User: The target is a diguanylate cyclase from Clostridium putrefaciens.

Target sequence: MIDIDDFKIINDENGHLVGDNVLRDFSQFINHKVNAVNGWVGRYGGEEFLVSLPKMNKEDSLNFMEKIRLDIENLCFNYNKKYIKVTISCGIYEINGSEEIDEVFTKADRRLYNAKGKGKNRIEI

Starting minibinder: MPPISVLVARSDEEAVRLMRAYVERVVRELEVELELVEVDEEQGWLRFESPDGRVEFYINRRALLAQ

Co-folded model of the target and the binder:
């Protein structure tokens, strides 16, 4: 699960139109990277993202998401002369094939919660 | 804070199965319908969105063909 750090602050300081534009551009950036490896991206509840990475192990997925995290950290979103910088927090869970779907989603949520609890702009495995 | 959850699947088929299950869960829980709103033929993805903008999915066309 990927988290846009401090998204509420972005909306509060810059207005919801800017926040919506940041969210759209961020979604497209993530999808561009994930689509290249045959993954998929979902967003629900406004700013919560779910990414699926096929045919990877934990090390591969960490390297993949760390590169994305660094790329996002170096981006600057420009909307109507406002320069917006964001970072992400990410929880990674490798499924083992025997788990029920609800268990998979619960475990992914736990890893993201741990990442947020240990500070932002990081990836937890 | 907005989260990004990453699920690592063993195969393309497992990733698609997870996508379908997640979409079904979201549609059921939020009682929304998804509409195809964008197609990028060059990079091979489709974007679906609920009418209220609360739900969005990017689906790889290659994953659909694997079905």

Expert: Every structure and change in binding described here is computed, not measured.

User: What do p.Ser5Arg, p.Leu18Phe and p.Tyr58Asn do to the binder?

Expert: This mutant is predicted to bind worse than its parent, the starting design. In the parent, strand 1 residue Ser5 pairs with the target's backbone, helix 1 residue Leu18 touches target Ile95, and strand 4 residue Tyr58 covers target Ser27, Gln28, Asn31 and Val41. The mutant cannot be placed reliably, so the cause is unresolved.

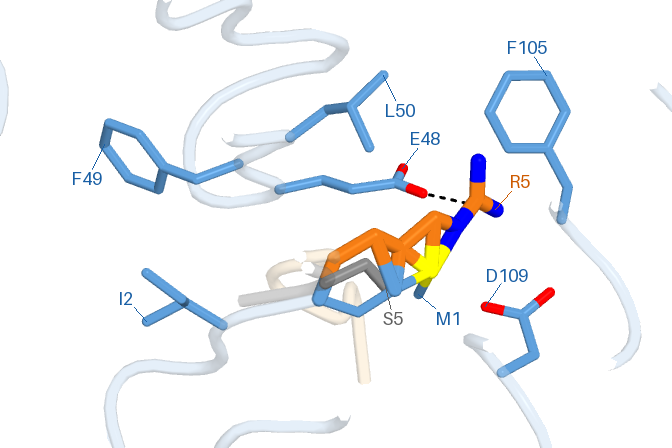
Binder p.Ser5Arg, old side chain gray and new orange, with target Met1, Phe49 and Leu50 in blue. These views use one predicted model apiece and draw its polar contacts as dashes; the text goes by what most predictions agree on, which may be fewer bonds.

User: What about p.Met1Glu, p.Phe57Ile and p.Tyr58Glu?

Expert: Predicted affinity falls sharply. The parent's terminal Met1 grazes target Asp3, Asp5 and Asp6, while its Phe57 rests on target Gly42. Added negative charge or the loss of two aromatic rings from strand 4 could hurt, but the new pose is uncertain.

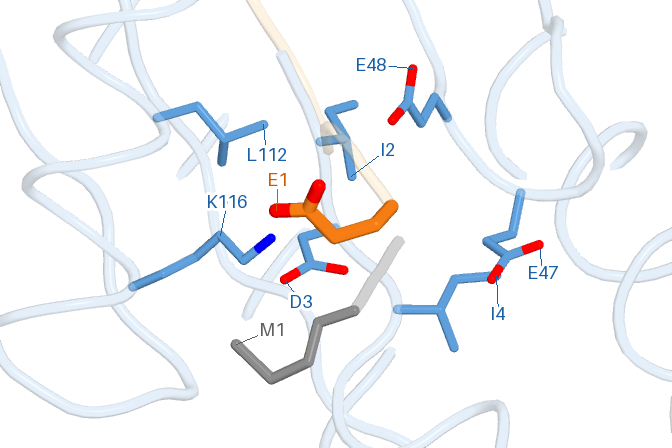
Binder p.Met1Glu, overlaid on the parent's pose, near target Asp3, Glu47 and Lys116.

User: And p.Tyr58Phe alone?

Expert: It scores level with the parent and is not kept. The ring still covers the same residues, and the backbone still bonds to target Val41, suggesting the hydroxyl is dispensable.

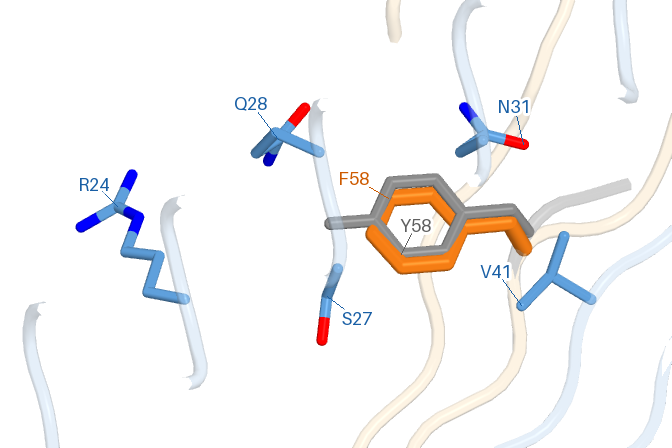
Binder p.Tyr58Phe with target Ser27, Gln28, Asn31 and Val41.

User: How do p.Arg47Trp and p.Glu56Leu fare?

Expert: The calculation strongly disfavors them. Replacing Arg47 on binder strand 3 removes a like charge near target Arg24, but replacing Glu56 on strand 4 removes a salt bridge to target Arg43. That loss may dominate, though there is no dependable pose to check.

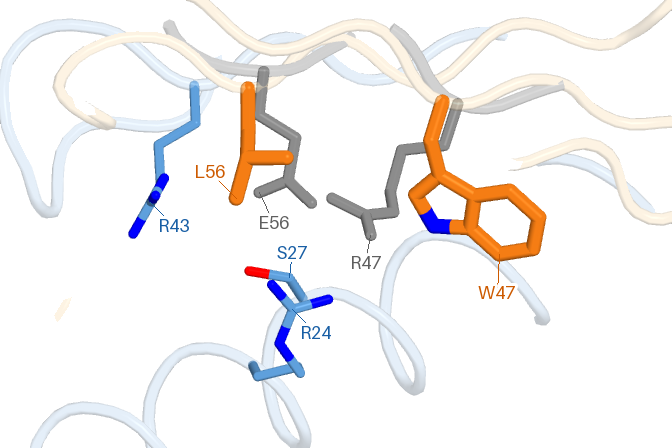
Binder p.Glu56Leu and p.Arg47Trp with target Arg24, Ser27 and Arg43.

User: What happens with p.Ser5Glu and p.Glu14Asp?

Expert: Predicted binding is about unchanged, so the parent stays. Binder Glu5 gains packing against target Leu50, Ala108 and Leu112 but approaches the target's acidic Glu48 and Asp109, effects that may cancel. On binder helix 1, Asp14 retains the contact with target Ile95.

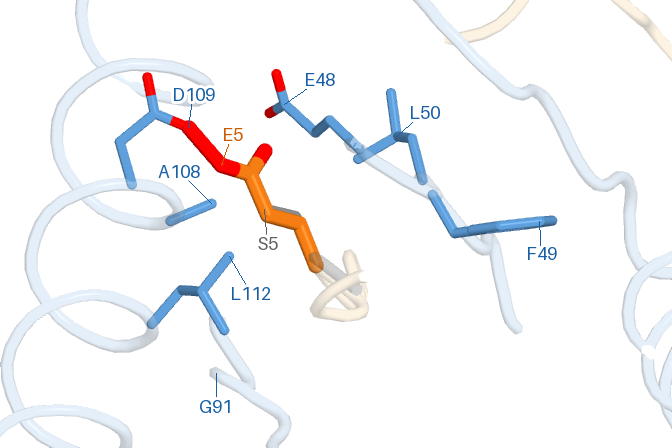
Binder p.Ser5Glu with target Glu48, Leu50, Asp109 and Leu112.

User: And p.Val8Ile, p.Arg17Trp and p.Ala21Val?

Expert: The mutant scores about the same and is set aside. On binder strand 1, Ile8 additionally reaches target Ser61 and Ile92. On helix 1, Trp17 lies against target Ile101, which arginine only brushes, and Val21 touches it as alanine does. Extra bulk brings no evident benefit.

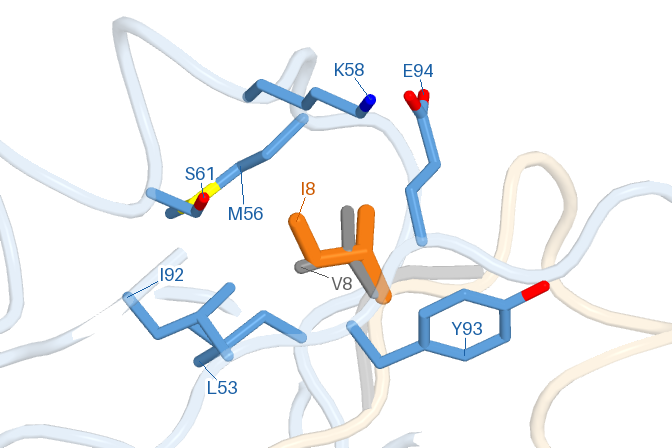
Binder p.Val8Ile with target Met56, Ser61, Ile92 and Tyr93.

User: What does p.Arg25Lys do?

Expert: Predicted affinity holds steady, and the parent remains. This helix 1 position loses its salt bridge to target Asp102 but still leans on target Phe105, so the bridge probably contributes little.

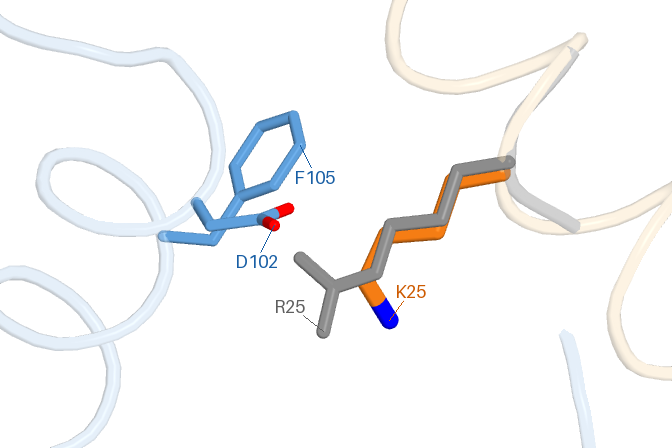
Binder p.Arg25Lys with target Asp102 and Phe105.

User: How about p.Pro3Met?

Expert: This mutant is expected to be a much stronger binder and becomes the parent. At the start of strand 1, methionine keeps proline's contacts with target Glu48 and Leu112, gives up target Met1 and Asp3, and reaches target Lys116. Its backbone pairs with target Glu47 and Phe49 instead of Ile2 and Phe49. The longer side chain may help, as may the backbone NH that proline lacks.

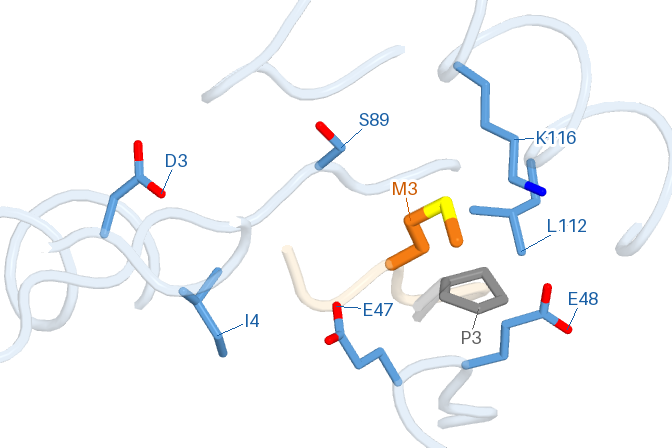
Binder p.Pro3Met with target Glu47, Glu48, Leu112 and Lys116.

User: And p.Met3Gly?

Expert: It scores below the new parent. Glycine preserves both backbone partners but loses the packing against target Glu48, Leu112 and Lys116. Backbone pairing alone therefore seems insufficient, and glycine's flexibility may also loosen the strand.

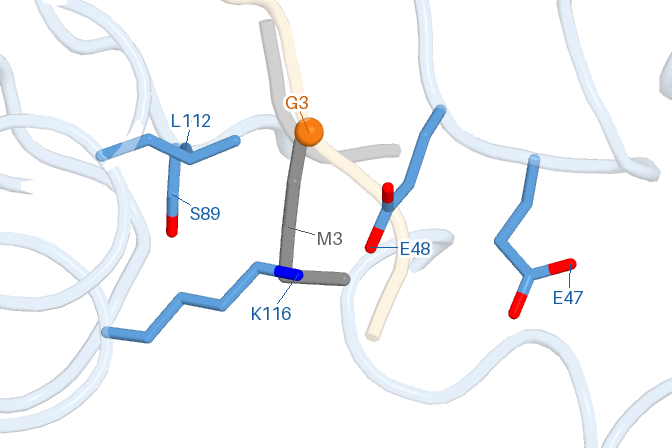
Binder p.Met3Gly with target Glu48, Leu112 and Lys116.

User: What comes of p.Leu7Ile, p.Asp12Leu and p.Leu30Gly?

Expert: Predicted affinity rises, and all three carry forward. Binder Ile7, whose branched shape suits a strand, keeps target Leu50, Val104 and Phe105 while exchanging target Tyr93 for Ile95 and Ala108. On binder helix 1, Leu12 trades a salt bridge to target Lys55 for packing on target Pro54, and Gly30 largely lets go of target Tyr44. Their contributions cannot be separated.

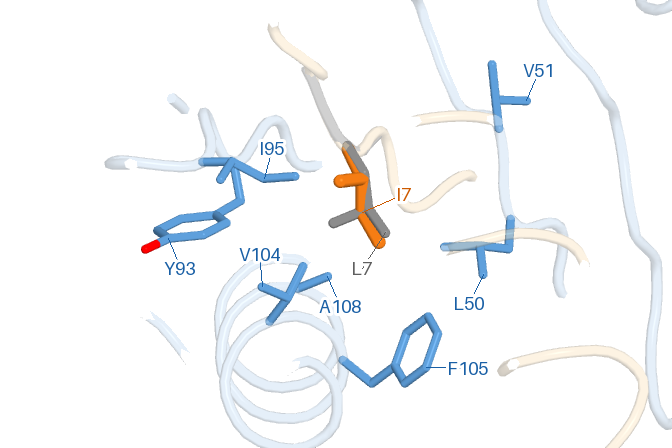
Binder p.Leu7Ile with target Leu50, Ile95, Phe105 and Ala108.

User: What about p.Tyr22His with p.Trp45Tyr?

Expert: The pair is favored by the calculation and joins the parent. On binder helix 1, His22 keeps tyrosine's contacts with target Trp40, Leu50 and Phe105 and adds target Tyr44. On strand 3, Tyr45 meets target Asn35 as tryptophan does. A smaller ring may fit the aromatic patch better, but neither mutation is tested alone.

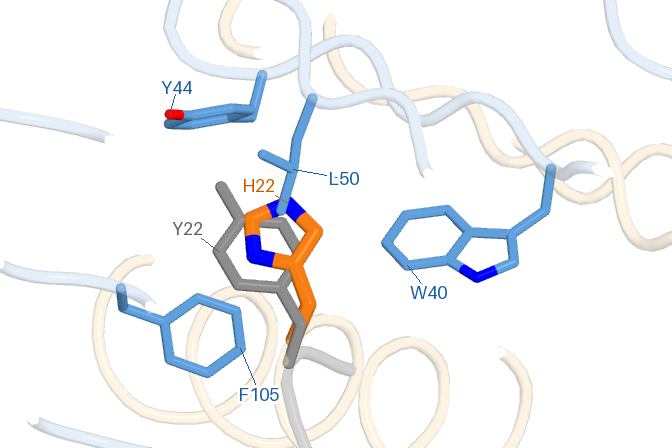
Binder p.Tyr22His with target Trp40, Tyr44, Leu50 and Phe105.

User: How do p.Gln43Glu, p.Tyr58Phe and p.Ala63Val fare?

Expert: They are predicted to bind far worse. The binder's loop residue Glu43 still bonds to target His32 and Asn35, Phe58 keeps its partners, and Val63 on helix 2 presses against target Asn38. Meanwhile, binder Leu12 and Asn60 lose contact with that asparagine, and binder Arg62 loses its bond to target Asn35. Crowding by valine is plausible but unproven.

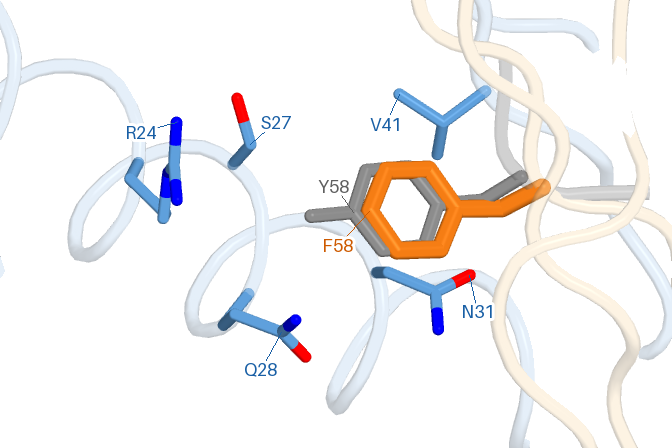
Binder p.Tyr58Phe beside target Ser27, Gln28, Asn31 and Val41.

User: What does p.Met3Gly do in the current parent?

Expert: Predicted affinity drops steeply. Packing against target Glu48, Leu112 and Lys116 again disappears, and neighboring binder Ile4 loses target Ile88 and Cys90 while gaining target Ile30. Methionine may thus help seat this whole end of the strand.

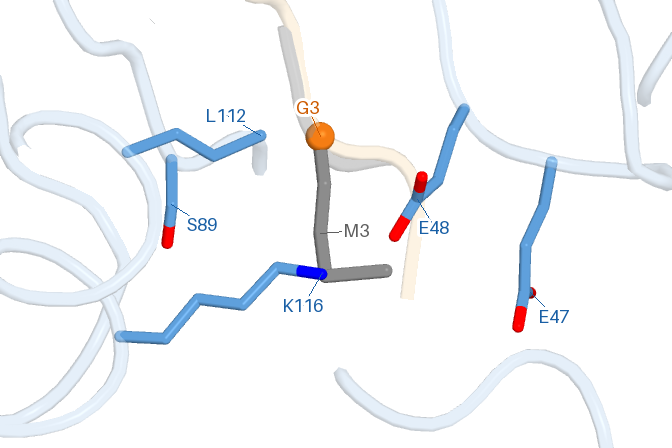
Binder p.Met3Gly beside target Glu47, Glu48, Leu112 and Lys116.

User: And p.Met3Gly together with p.Ala63Val?

Expert: This mutant scores far below the parent. Binder Gly3 loses methionine's packing and the backbone bond to target Glu47, while Val63 settles against target Asn38. Glycine alone already causes a large predicted loss, so valine's share is unclear.

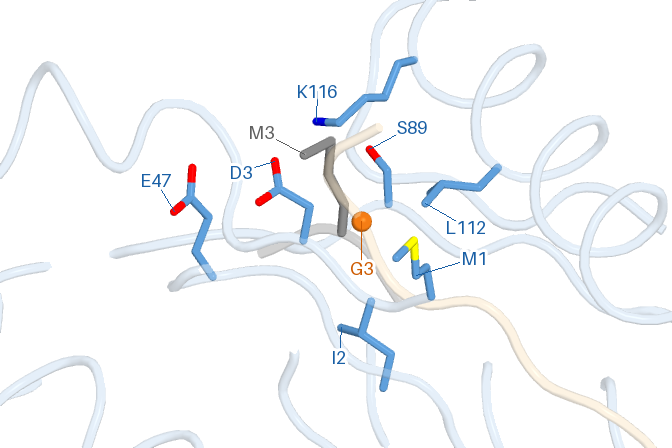
Binder p.Met3Gly near target Glu47, Leu112 and Lys116.

User: What happens with p.Glu14Gln and p.Arg62Lys?

Expert: A weaker binder is expected. Binder Gln14 still touches target Ile95. On helix 2, the parent's Arg62 hydrogen-bonds to target Asn38 and the backbone of target Asn35, whereas lysine only skims Asn38. Losing arginine's branched set of hydrogen-bond donors is the likelier cause, though it is not isolated.

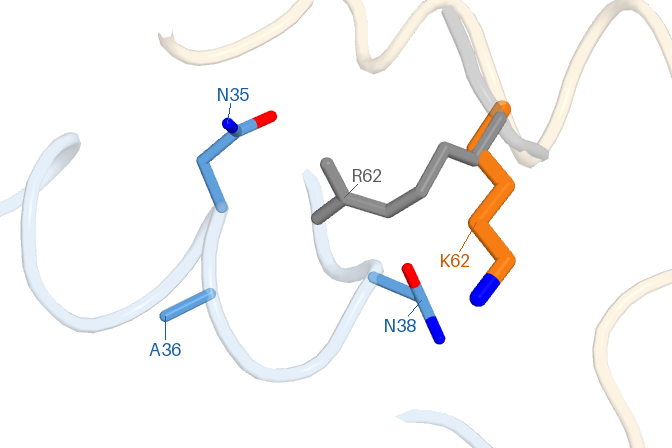
Binder p.Arg62Lys with target Asn35, Ala36 and Asn38.

User: How about p.Leu46Ala and p.Ala63Val?

Expert: The calculation heavily disfavors them. Position 46 on binder strand 3 has no lasting target contact with either side chain, and Val63 only grazes target Asn38 and Trp40. Binder Leu12 loses target Asn38, and binder Arg62 loses target Asn35. These contacts hardly explain so large a drop; alanine might weaken the binder's own fold.

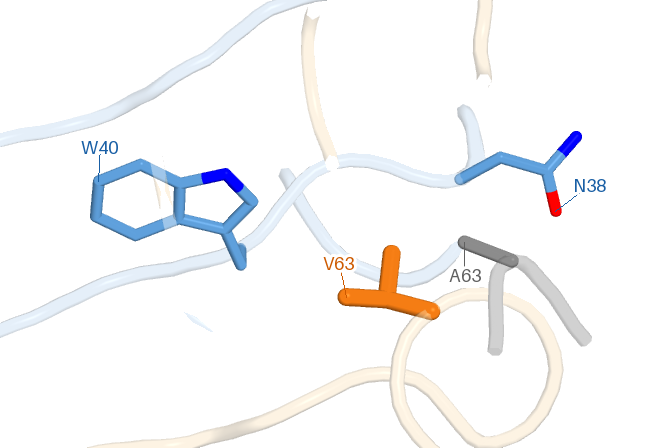
Binder p.Ala63Val with target Asn38 and Trp40.

User: And p.Ala9Pro, p.Leu12Lys and p.Tyr58Trp?

Expert: The mutant is predicted to bind much worse. The parent's Ala9, ending strand 1, pairs with the backbone of target Leu53 and Lys55, and its Leu12 touches target Asn38, Pro54 and Lys55. Proline removes a backbone donor, lysine could repel target Lys55, and tryptophan may overfill tyrosine's site. Without a trustworthy pose, these remain conjectures.

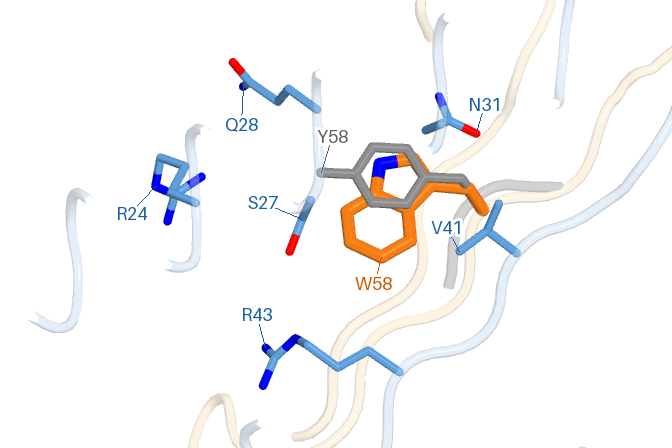
Binder p.Tyr58Trp with target Ser27, Gln28, Asn31 and Val41.

User: Which design comes out best, and what does this target want?

Expert: The best carries p.Pro3Met, p.Leu7Ile, p.Asp12Leu, p.Tyr22His, p.Leu30Gly and p.Trp45Tyr. It is predicted to bind far better than the start, with a confidently modelled interface.

Its sequence: MPMISVIVARSLEEAVRLMRAHVERVVREGEVELELVEVDEEQGYLRFESPDGRVEFYINRRALLAQ

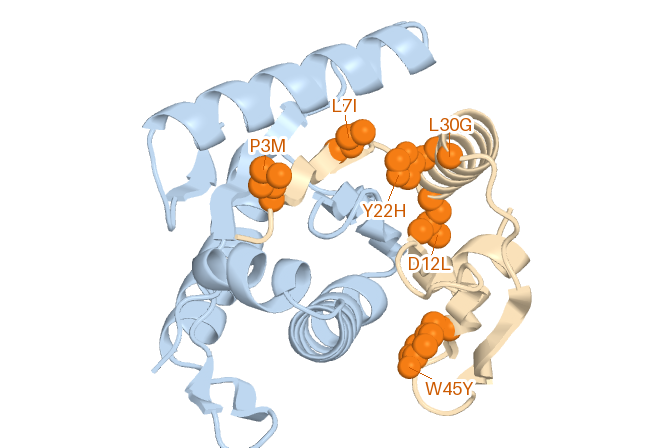
The whole complex, target pale blue and binder pale orange, with side chains that differ from the start as orange spheres.

The predictions favor a binder strand, residues 3 to 9, that pairs with target Glu47 to Lys55 on one side and Ser89 to Ile95 on the other. The clearest preference is at binder position 3, for a long side chain like methionine that reaches target Leu112 and Lys116. Branched hydrophobic residues fill binder positions 4, 6, 7 and 8, and a compact ring at 22 meets target Trp40, Tyr44 and Phe105, although Ile7 and His22 are favored only alongside other mutations.

Elsewhere on the binder, the predictions support keeping an acid at 56 facing target Arg43, tyrosine at 58 (phenylalanine is neutral in the starting design), and arginine at 62 for target Asn35 and Asn38. They disfavor glycine or proline at 3. On the weaker evidence of combined mutations, they also argue against proline at 9, alanine at 46 and valine at 63.